# An antibody Fv against cytochrome C biogenesis protein CcdA

The target was CcdA from Candidatus Schekmanbacteria, possibly a single domain: MSKNGFILVITTSGSDSEAKKLAQALIENKLAACVNIIPSITSIFRWEGKISVEPELMLIAKSHQKFFSKIKEKILSIHSYDIPEIISVPISEGSEEYLKWIEEQLQDIPA

Starting Fv, numbered sequentially along each chain: VH: EVQLVESGGGLVQPDGSLRLSCAVSGYKYFKRIHVNWIRQAPGKGLEWVASVDLHDDKYYNPSVKGRITISRDDSKNTFYLQMNSLRAEDTAVYYCARLFRQRVFIYFDVWGQGTLVTVSS VL: DIQLTQSPSSLSASVGDRVTITCRASQSIIYRGKNQLNWYQQKPGKAPKLLIYAADRLRSGVPSRFSGSGSGTDFTLTISSLQPEDFATYYCQQSLTDILTFGQGTKVEIK

Co-folded model of the target and the binder:
């Protein structure tokens, strides 16, 4: 899908403390170069036949597709939801210097 | 379909000890289950006893603190309730239940059928 | 910890009657705009069964004659037209804190 292999990984959380814990873990384990936390989003979804509207936080992690399985496992080890959102979006293009910086922040062993 | 099955109940003397088990099946991610123990004395209401979450954080009802320990064994897909210094008031049916958590929706969605503990001399 | 007080402790009713059970929390149990109060039905020798969550959300598969209302500290379970299978004990339960609590129960008996 992504020609350069870089991805955004998106997850959401219901609390600021959990969002910070998730972001910190991905950075500390060199599974993401940067994690943006969007502190106020509105999630609109159907649950058991009814529409629900709830505040959440969104996390966007800059990483590489070769780490997705490890990112997923790390998020699942922390996330409080039974069915957390963990999806990736390919980065179709990025500035060369920024993509290089992303790669430099990630694990430098085979992953 | 997630299933929870309790075992290990029985007759025990006061000040005795007993370990209850809650075996989990039908769920791929055993380590993520937020298990709770809930008890019901004969003819009485439901009383929450203890919980353990995916982080191994444990919480206890103050009425049983210091006598009861919740734990899990990931290799056996089983949760445990270790009960020590048992008293007559600990006589109850003990249920294990999953606390389901999705955003702000938090409830017990799966229950076992219970195991009876009787404390008598 | 949060105490939940149900009223009445028991009641006698006939098939077709409207039944109302109340639950009062010792403090507000709102988290992120949702009341953290659930209602369960329990028949003798059986495990409890979820009826209502988030105070007013009907669990999938539960008959529409069951409804929940209230906010903050005062909550109500209503059975609009009692059926033979509704003779049971009903419990409220709060999920706001890590120390979970149940109401003492309300037994609904046939008159």
């Amino acid at each position: 899908m992504s020609k350069n292999g870089f991805i955004l990984v998106i997850t959401t959380s219901g609390s600021d403390s959990e969002a910070k814990k998730l972001a910190q873990a991905l950075i500390e384990n060199k599974l993401a170069a940067c994690v943006n936390i969007i502190p106020s989003i509105t999630s609109i979804f159907r649950w058991e036949g009814k529409i629900s509207v709830e505040p959440e936080l969104m996390l966007i992690a800059k990483s590489h597709q070769k780490f997705f399985s490890k990112i997923k496992e790390k998020i699942l080890s922390i996330h409080s939801y039974d069915i957390p959102e963990i999806i990736s979006v390919p980065i179709s293009e990025g500035s060369e210097e920024y993509l290089k910086w992303i790669e430099e922040q990630l694990q430098d062993i085979p992953a | 379909e997630v299933q929870l099955v309790e075992s290990g109940g029985g007759l025990v003397q006061p000040d005795g000890s007993l370990r209850l088990s809650c075996a989990v099946s039908g769920y791929k991610y055993f380590k993520r289950i937020h298990v709770n123990w809930i008890r019901q004395a004969p003819g009485k209401g439901l009383e929450w006893v203890a919980s353990v979450d995916l982080h191994d954080d444990k919480y206890y009802n103050p009425s049983v603190k210091g006598r009861i320990t919740i734990s899990r064994d990931d290799s056996k897909n089983t949760f445990y309730l270790q009960m020590n210094s048992l008293r007559a008031e600990d006589t109850a049916v003990y249920y294990c239940a999953r606390l389901f958590r999705q955003r702000v929706f938090i409830y017990f969605d799966v229950w076992g059928q219970g195991t009876l503990v009787t404390v008598s001399s | 910890d949060i105490q939940l007080t149900q009223s009445p402790s028991s009641l006698s009713a006939s098939v077709g009657d409207r039944v109302t059970i109340t639950c009062r929390a010792s403090q507000s149990i709102i988290y992120r705009g949702k009341n953290q109060l659930n209602w369960y039905q329990q028949k003798p020798g059986k495990a409890p069964k979820l009826l209502i969550y988030a105070a007013d959300r009907l669990r999938s598969g539960v008959p529409s004659r069951f409804s929940g209302s209230g906010s903050g500290t005062d909550f109500t379970l209503t059975i609009s037209s009692l059926q033979p299978e509704d003779f049971a004990t009903y419990y409220c339960q709060q999920s706001l804190t890590d120390i979970l609590t149940f109401g003492q129960g309300t037994k609904v008996e046939i008159k």

All structures and binding effects described here were computed, and none was measured.

## Charged and aromatic contacts of VH and VL

Step 1. The model suggested that VH Arg103→Leu with VL Arg59→His left affinity lower than before. Leucine packed against the same target residues as arginine (Phe45, Glu54, Glu56 and Tyr81) but could not form the salt bridge to Glu56. VL His59 offered target Glu48 a hydrogen bond in place of a salt bridge. Weaker charge pairing was the likely cost, although VL Lys34 gained a bridge to target Glu54. The starting sequence remained the working design.

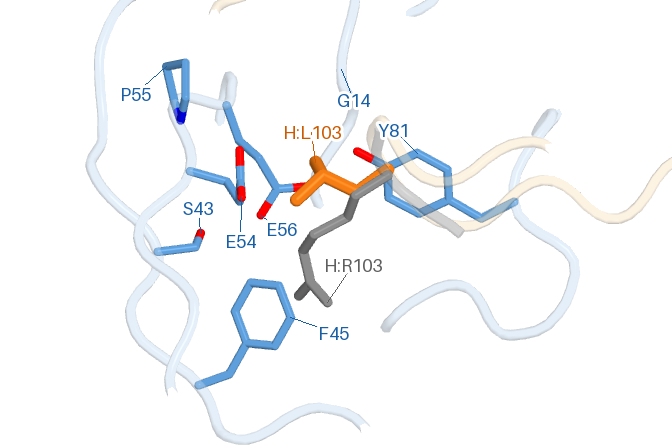
VH Arg103→Leu near target Phe45, Glu54, Glu56 and Tyr81, with the old side chain gray, the new one orange and target residues blue. Throughout, dashed lines are the polar contacts of just the one model drawn; the description keeps to bonds found in a majority of the models.

Step 2. On a quick computational pass, VH Arg32→Asn with VH Phe105→Thr seemed to hurt binding badly. Arg32 had hydrogen-bonded to the backbone of target Leu76 and Tyr81, while Phe105 had rested against target Phe45, Trp47 and Ser52. The shorter replacements plausibly removed anchors at separate sites, but the complex could not be placed reliably, so their contacts were unknown. Both were dropped.

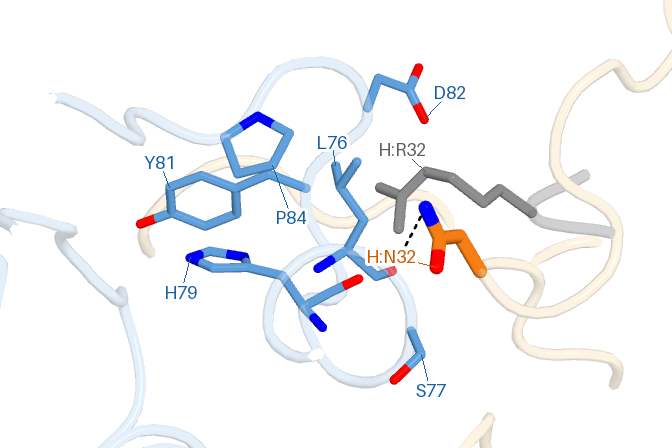
VH Arg32→Asn with target Leu76, His79 and Tyr81.

Step 3. With VH His55→Lys and VL Arg57→Tyr, the binder was expected to grip more loosely than the working design. His55 in CDR-H2 had packed against target Ile78 and hydrogen-bonded to its backbone. Lysine gave that up and brought a positive charge near target Lys21. VL Tyr57 still lay against target Lys50 but lost the hydrogen bond to Ser52. A new salt bridge from VL Asp56 to target Lys50 apparently did not compensate, and neither swap was kept.

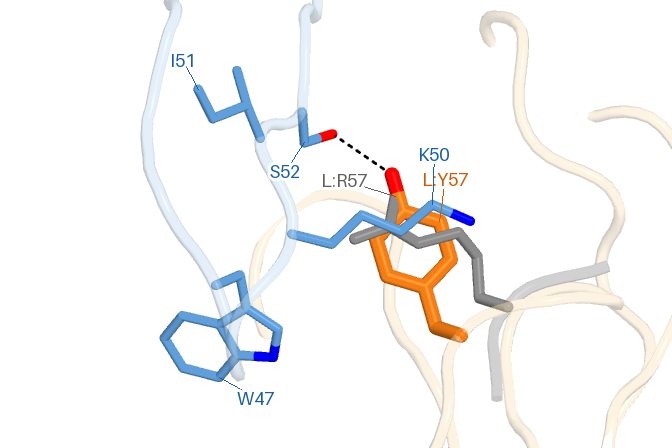
VL Arg57→Tyr with target Trp47, Lys50 and Ser52.

## CDR-H3 and the CDR1 loops

Step 4. Introducing VH Phe100→Leu and VL Arg32→Trp left predicted affinity about unchanged. Leucine held on to target Trp47 but no longer reached Asp82. Tryptophan traded a hydrogen bond to the backbone of target Gly14 for broader packing, extending to Pro55, Glu56 and Leu57. Gains and losses may have cancelled, and the working design stood.

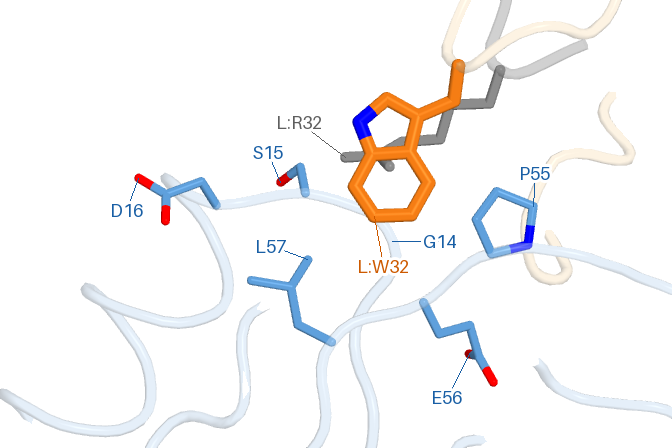
VL Arg32→Trp with target Gly14, Pro55, Glu56 and Leu57.

Step 5. The model put affinity lower after VH Tyr27→Arg and VH Phe105→His. Tyr27 had only grazed target Asp82, and arginine found no lasting partner. His105 stayed against target Phe45 and Trp47, even hydrogen-bonding to the latter, but lost Ser52. As in step 2, this aromatic patch may have preferred a large nonpolar ring, though neither step isolated that position. The pair was discarded.

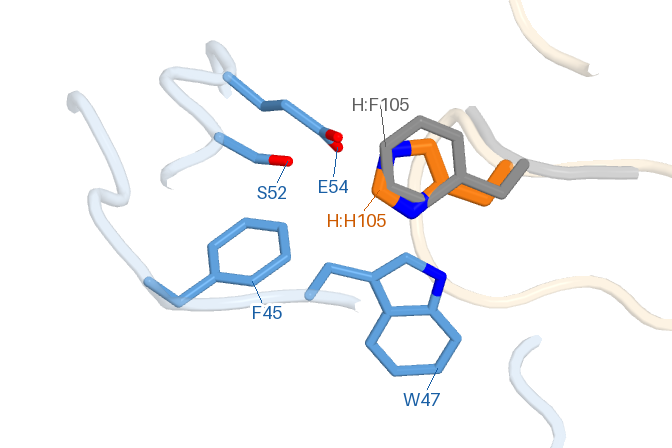
VH Phe105→His with target Phe45, Trp47 and Ser52.

Step 6. A computational pass on VH Lys31→Arg with VH Arg101→Gln suggested that the pair helped binding. Neither residue at VH 31 touched the target consistently. Gln101 lost arginine's packing against target Ser80 but retained the hydrogen bonds to Asp82, which used the binder's main chain. Elsewhere, VH Lys28 and VL Arg57 came near like charges, target Lys72 and Lys50 respectively. These contacts did not explain the gain. Both swaps entered the working design.

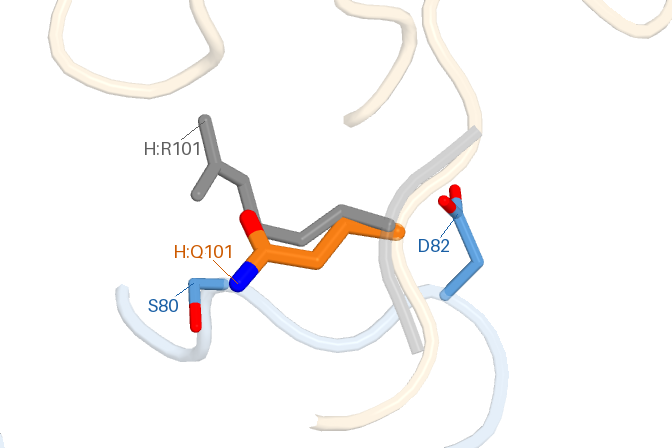
VH Arg101→Gln with target Ser80 and Asp82.

## VH position 104 and the VL contacts

Step 7. Once VH Val104→Ser was made, the binder was predicted to grip more tightly than the working design. Valine had simply packed against Glu54, on a target strand. Serine hydrogen-bonded to it through both backbone and side chain, and a small hydroxyl donor probably suited the carboxylate better than a hydrocarbon did. VL Lys34 also gained a hydrogen bond to the backbone of target Val53, and the VL Ser60 backbone gained one to target Glu48. Ser104 was carried forward.

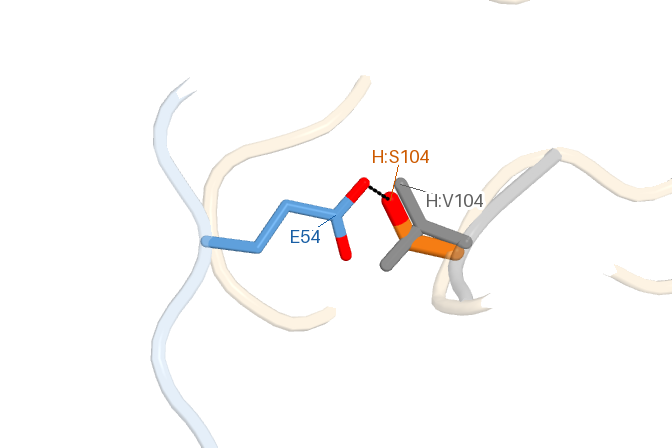
VH Val104→Ser with target Glu54.

Step 8. Introducing VH Ser104→Asp and VL Tyr53→Phe decreased predicted affinity. Aspartate replaced the hydrogen bonds to target Glu54 with a neighbouring negative charge. At VL framework position 53, phenylalanine preserved packing on target Trp47 and Glu48 but lacked the hydroxyl that had bonded to Glu48. Repulsion seemed the likelier culprit, though the effects could not be separated. Neither swap was retained.

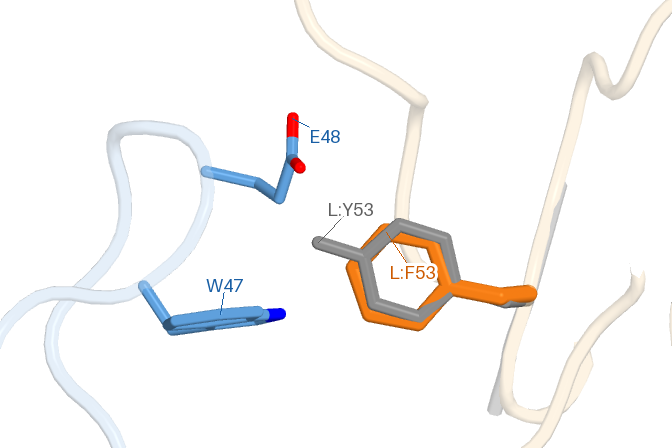
VL Tyr53→Phe with target Trp47 and Glu48.

Step 9. The model indicated that VH Ser104→Leu with VL Tyr31→Lys left affinity below that of the working design. Leucine kept the backbone hydrogen bond to target Glu54 but substituted packing for the side-chain bond, much as valine had. VL Tyr31 had only brushed target Gly14, and lysine made no stable contact. Losing the hydroxyl at VH 104 was the more plausible cause, and Ser104 and Tyr31 stayed.

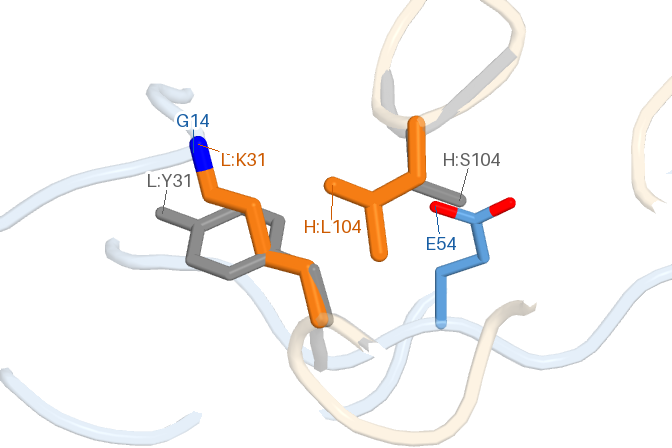
VH Ser104→Leu and VL Tyr31→Lys with target Glu54 and Gly14.

Step 10. In the calculation, VH Ser104→Asp with VL Leu58→Thr seemed to hurt binding. VL 58 was at the fringe of target Glu48 before and after. Asp104 again faced target Glu54, and VL Lys34 again exchanged its bond to target Val53 for a salt bridge to Glu54. A repeated decline with a different companion swap strengthened the case for charge repulsion. Both swaps were set aside.

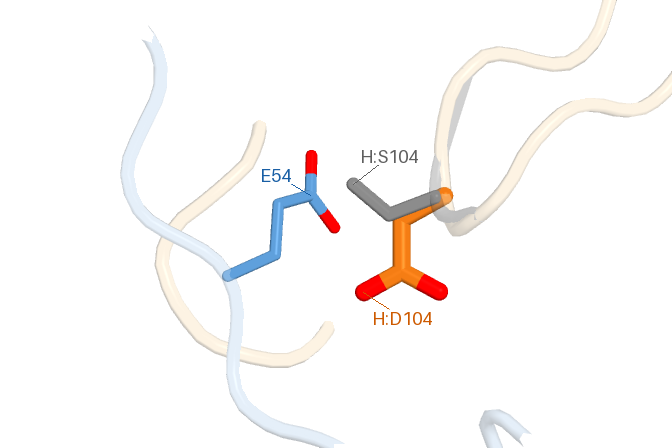
VH Ser104→Asp with target Glu54.

## Contacts around target Ile78, Glu54 and Trp47

Step 11. With VH Tyr29→Asn and VH Leu54→Pro in place, the modelled grip was looser than the working design's. Tyr29 had packed against Leu76 in a target helix, and Leu54 against nearby target Ile78. Asparagine lost steady contact, while proline merely skimmed target Ser77. Reduced hydrophobic packing probably outweighed a new salt bridge from VH Arg98 to target Asp82. The pair was not adopted.

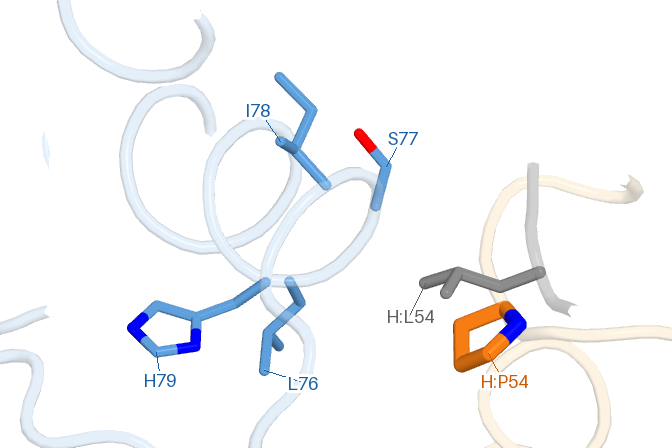
VH Leu54→Pro with target Leu76, Ser77 and Ile78.

Step 12. Introducing VH Ser104→Thr left computed affinity essentially unchanged. Threonine preserved serine's hydrogen bonds to target Glu54 and added some packing. Because it has nearly valine's shape, this suggested that the hydroxyl mattered more than small size. The working design kept serine.

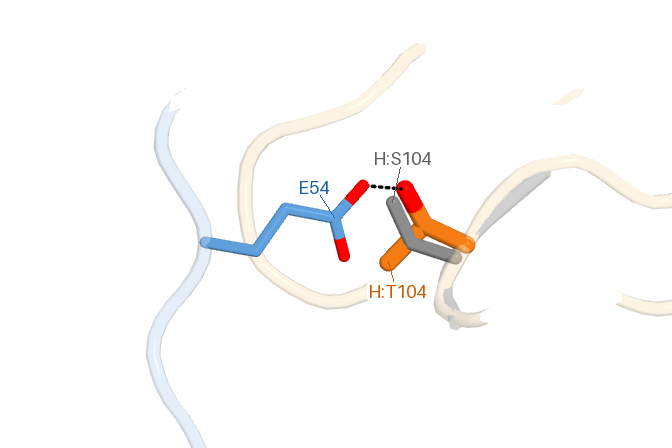
VH Ser104→Thr with target Glu54.

Step 13. The model suggested that VL Tyr53→Asn left affinity about where it was. Asparagine hardly reached target Trp47 and Glu48, giving up tyrosine's packing and hydrogen bond. However, VH Tyr107 now packed against target Trp47, and VL Lys34 formed a salt bridge with target Glu54, which may have compensated. This also pointed toward VH Asp104 as the problem in step 8. Tyr53 remained.

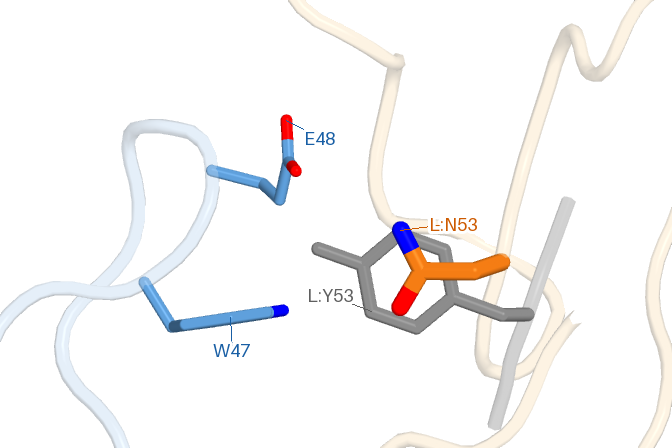
VL Tyr53→Asn with target Trp47 and Glu48.

Step 14. A quick modelling pass on VH Leu54→Phe suggested that it hurt binding. Leucine had packed against target Ile78, whereas the ring spread across Ser77, Ile78, His79 and Ser80. The broader contact did not account for the decline, though the ring may have fitted this largely polar stretch poorly. Leucine was retained.

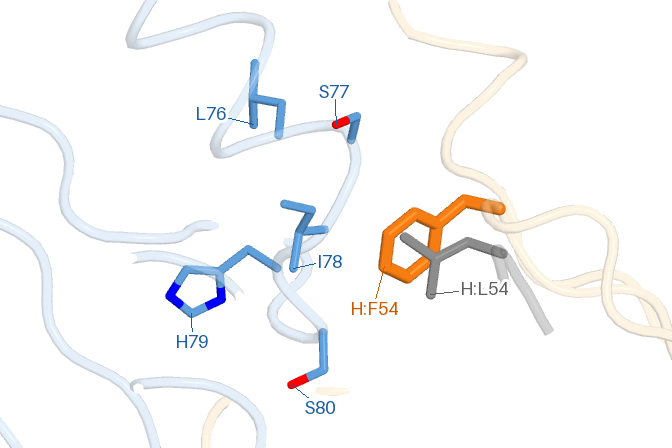
VH Leu54→Phe with target Ser77, Ile78, His79 and Ser80.

## The resulting interface

The best design came from step 7 and carried VH Lys31→Arg, Arg101→Gln and Val104→Ser. It was predicted to bind far better than the start, with moderate confidence in the modelled interface.

Its sequence was: VH: EVQLVESGGGLVQPDGSLRLSCAVSGYKYFRRIHVNWIRQAPGKGLEWVASVDLHDDKYYNPSVKGRITISRDDSKNTFYLQMNSLRAEDTAVYYCARLFQQRSFIYFDVWGQGTLVTVSS VL: DIQLTQSPSSLSASVGDRVTITCRASQSIIYRGKNQLNWYQQKPGKAPKLLIYAADRLRSGVPSRFSGSGSGTDFTLTISSLQPEDFATYYCQQSLTDILTFGQGTKVEIK

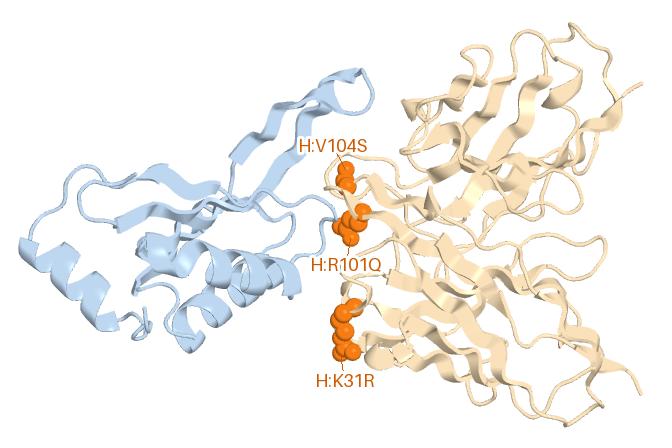
The whole final complex, with the target pale blue, the binder pale orange and side chains that differ from the start as orange spheres.

The predictions favored a CDR-H3 with a hydroxyl at VH 104, serine or threonine, facing target Glu54. They also favored phenylalanine at VH 105 against target Phe45 and Trp47, and arginines at VH 103 and VL 59 opposite target Glu56 and Glu48. VH 101 held target Asp82 through its backbone and did not need arginine.

Along target Leu76 to Tyr81, the favored arrangement was VH Tyr29 and Leu54 for packing, with VH Arg32 and His55 hydrogen-bonding to the target backbone. Apart from VH 104 and 54, these preferences rested on paired swaps and were less certain. VL 53 tolerated asparagine, and VH Leu100 and VL Trp32 were tolerated together.

The predictions argued against an acidic or purely hydrophobic side chain at VH 104 and against phenylalanine at VH 54. More tentatively, they disfavored proline at VH 54, lysine at VH 55 near target Lys21, and shortening VH Arg32 and Phe105 together.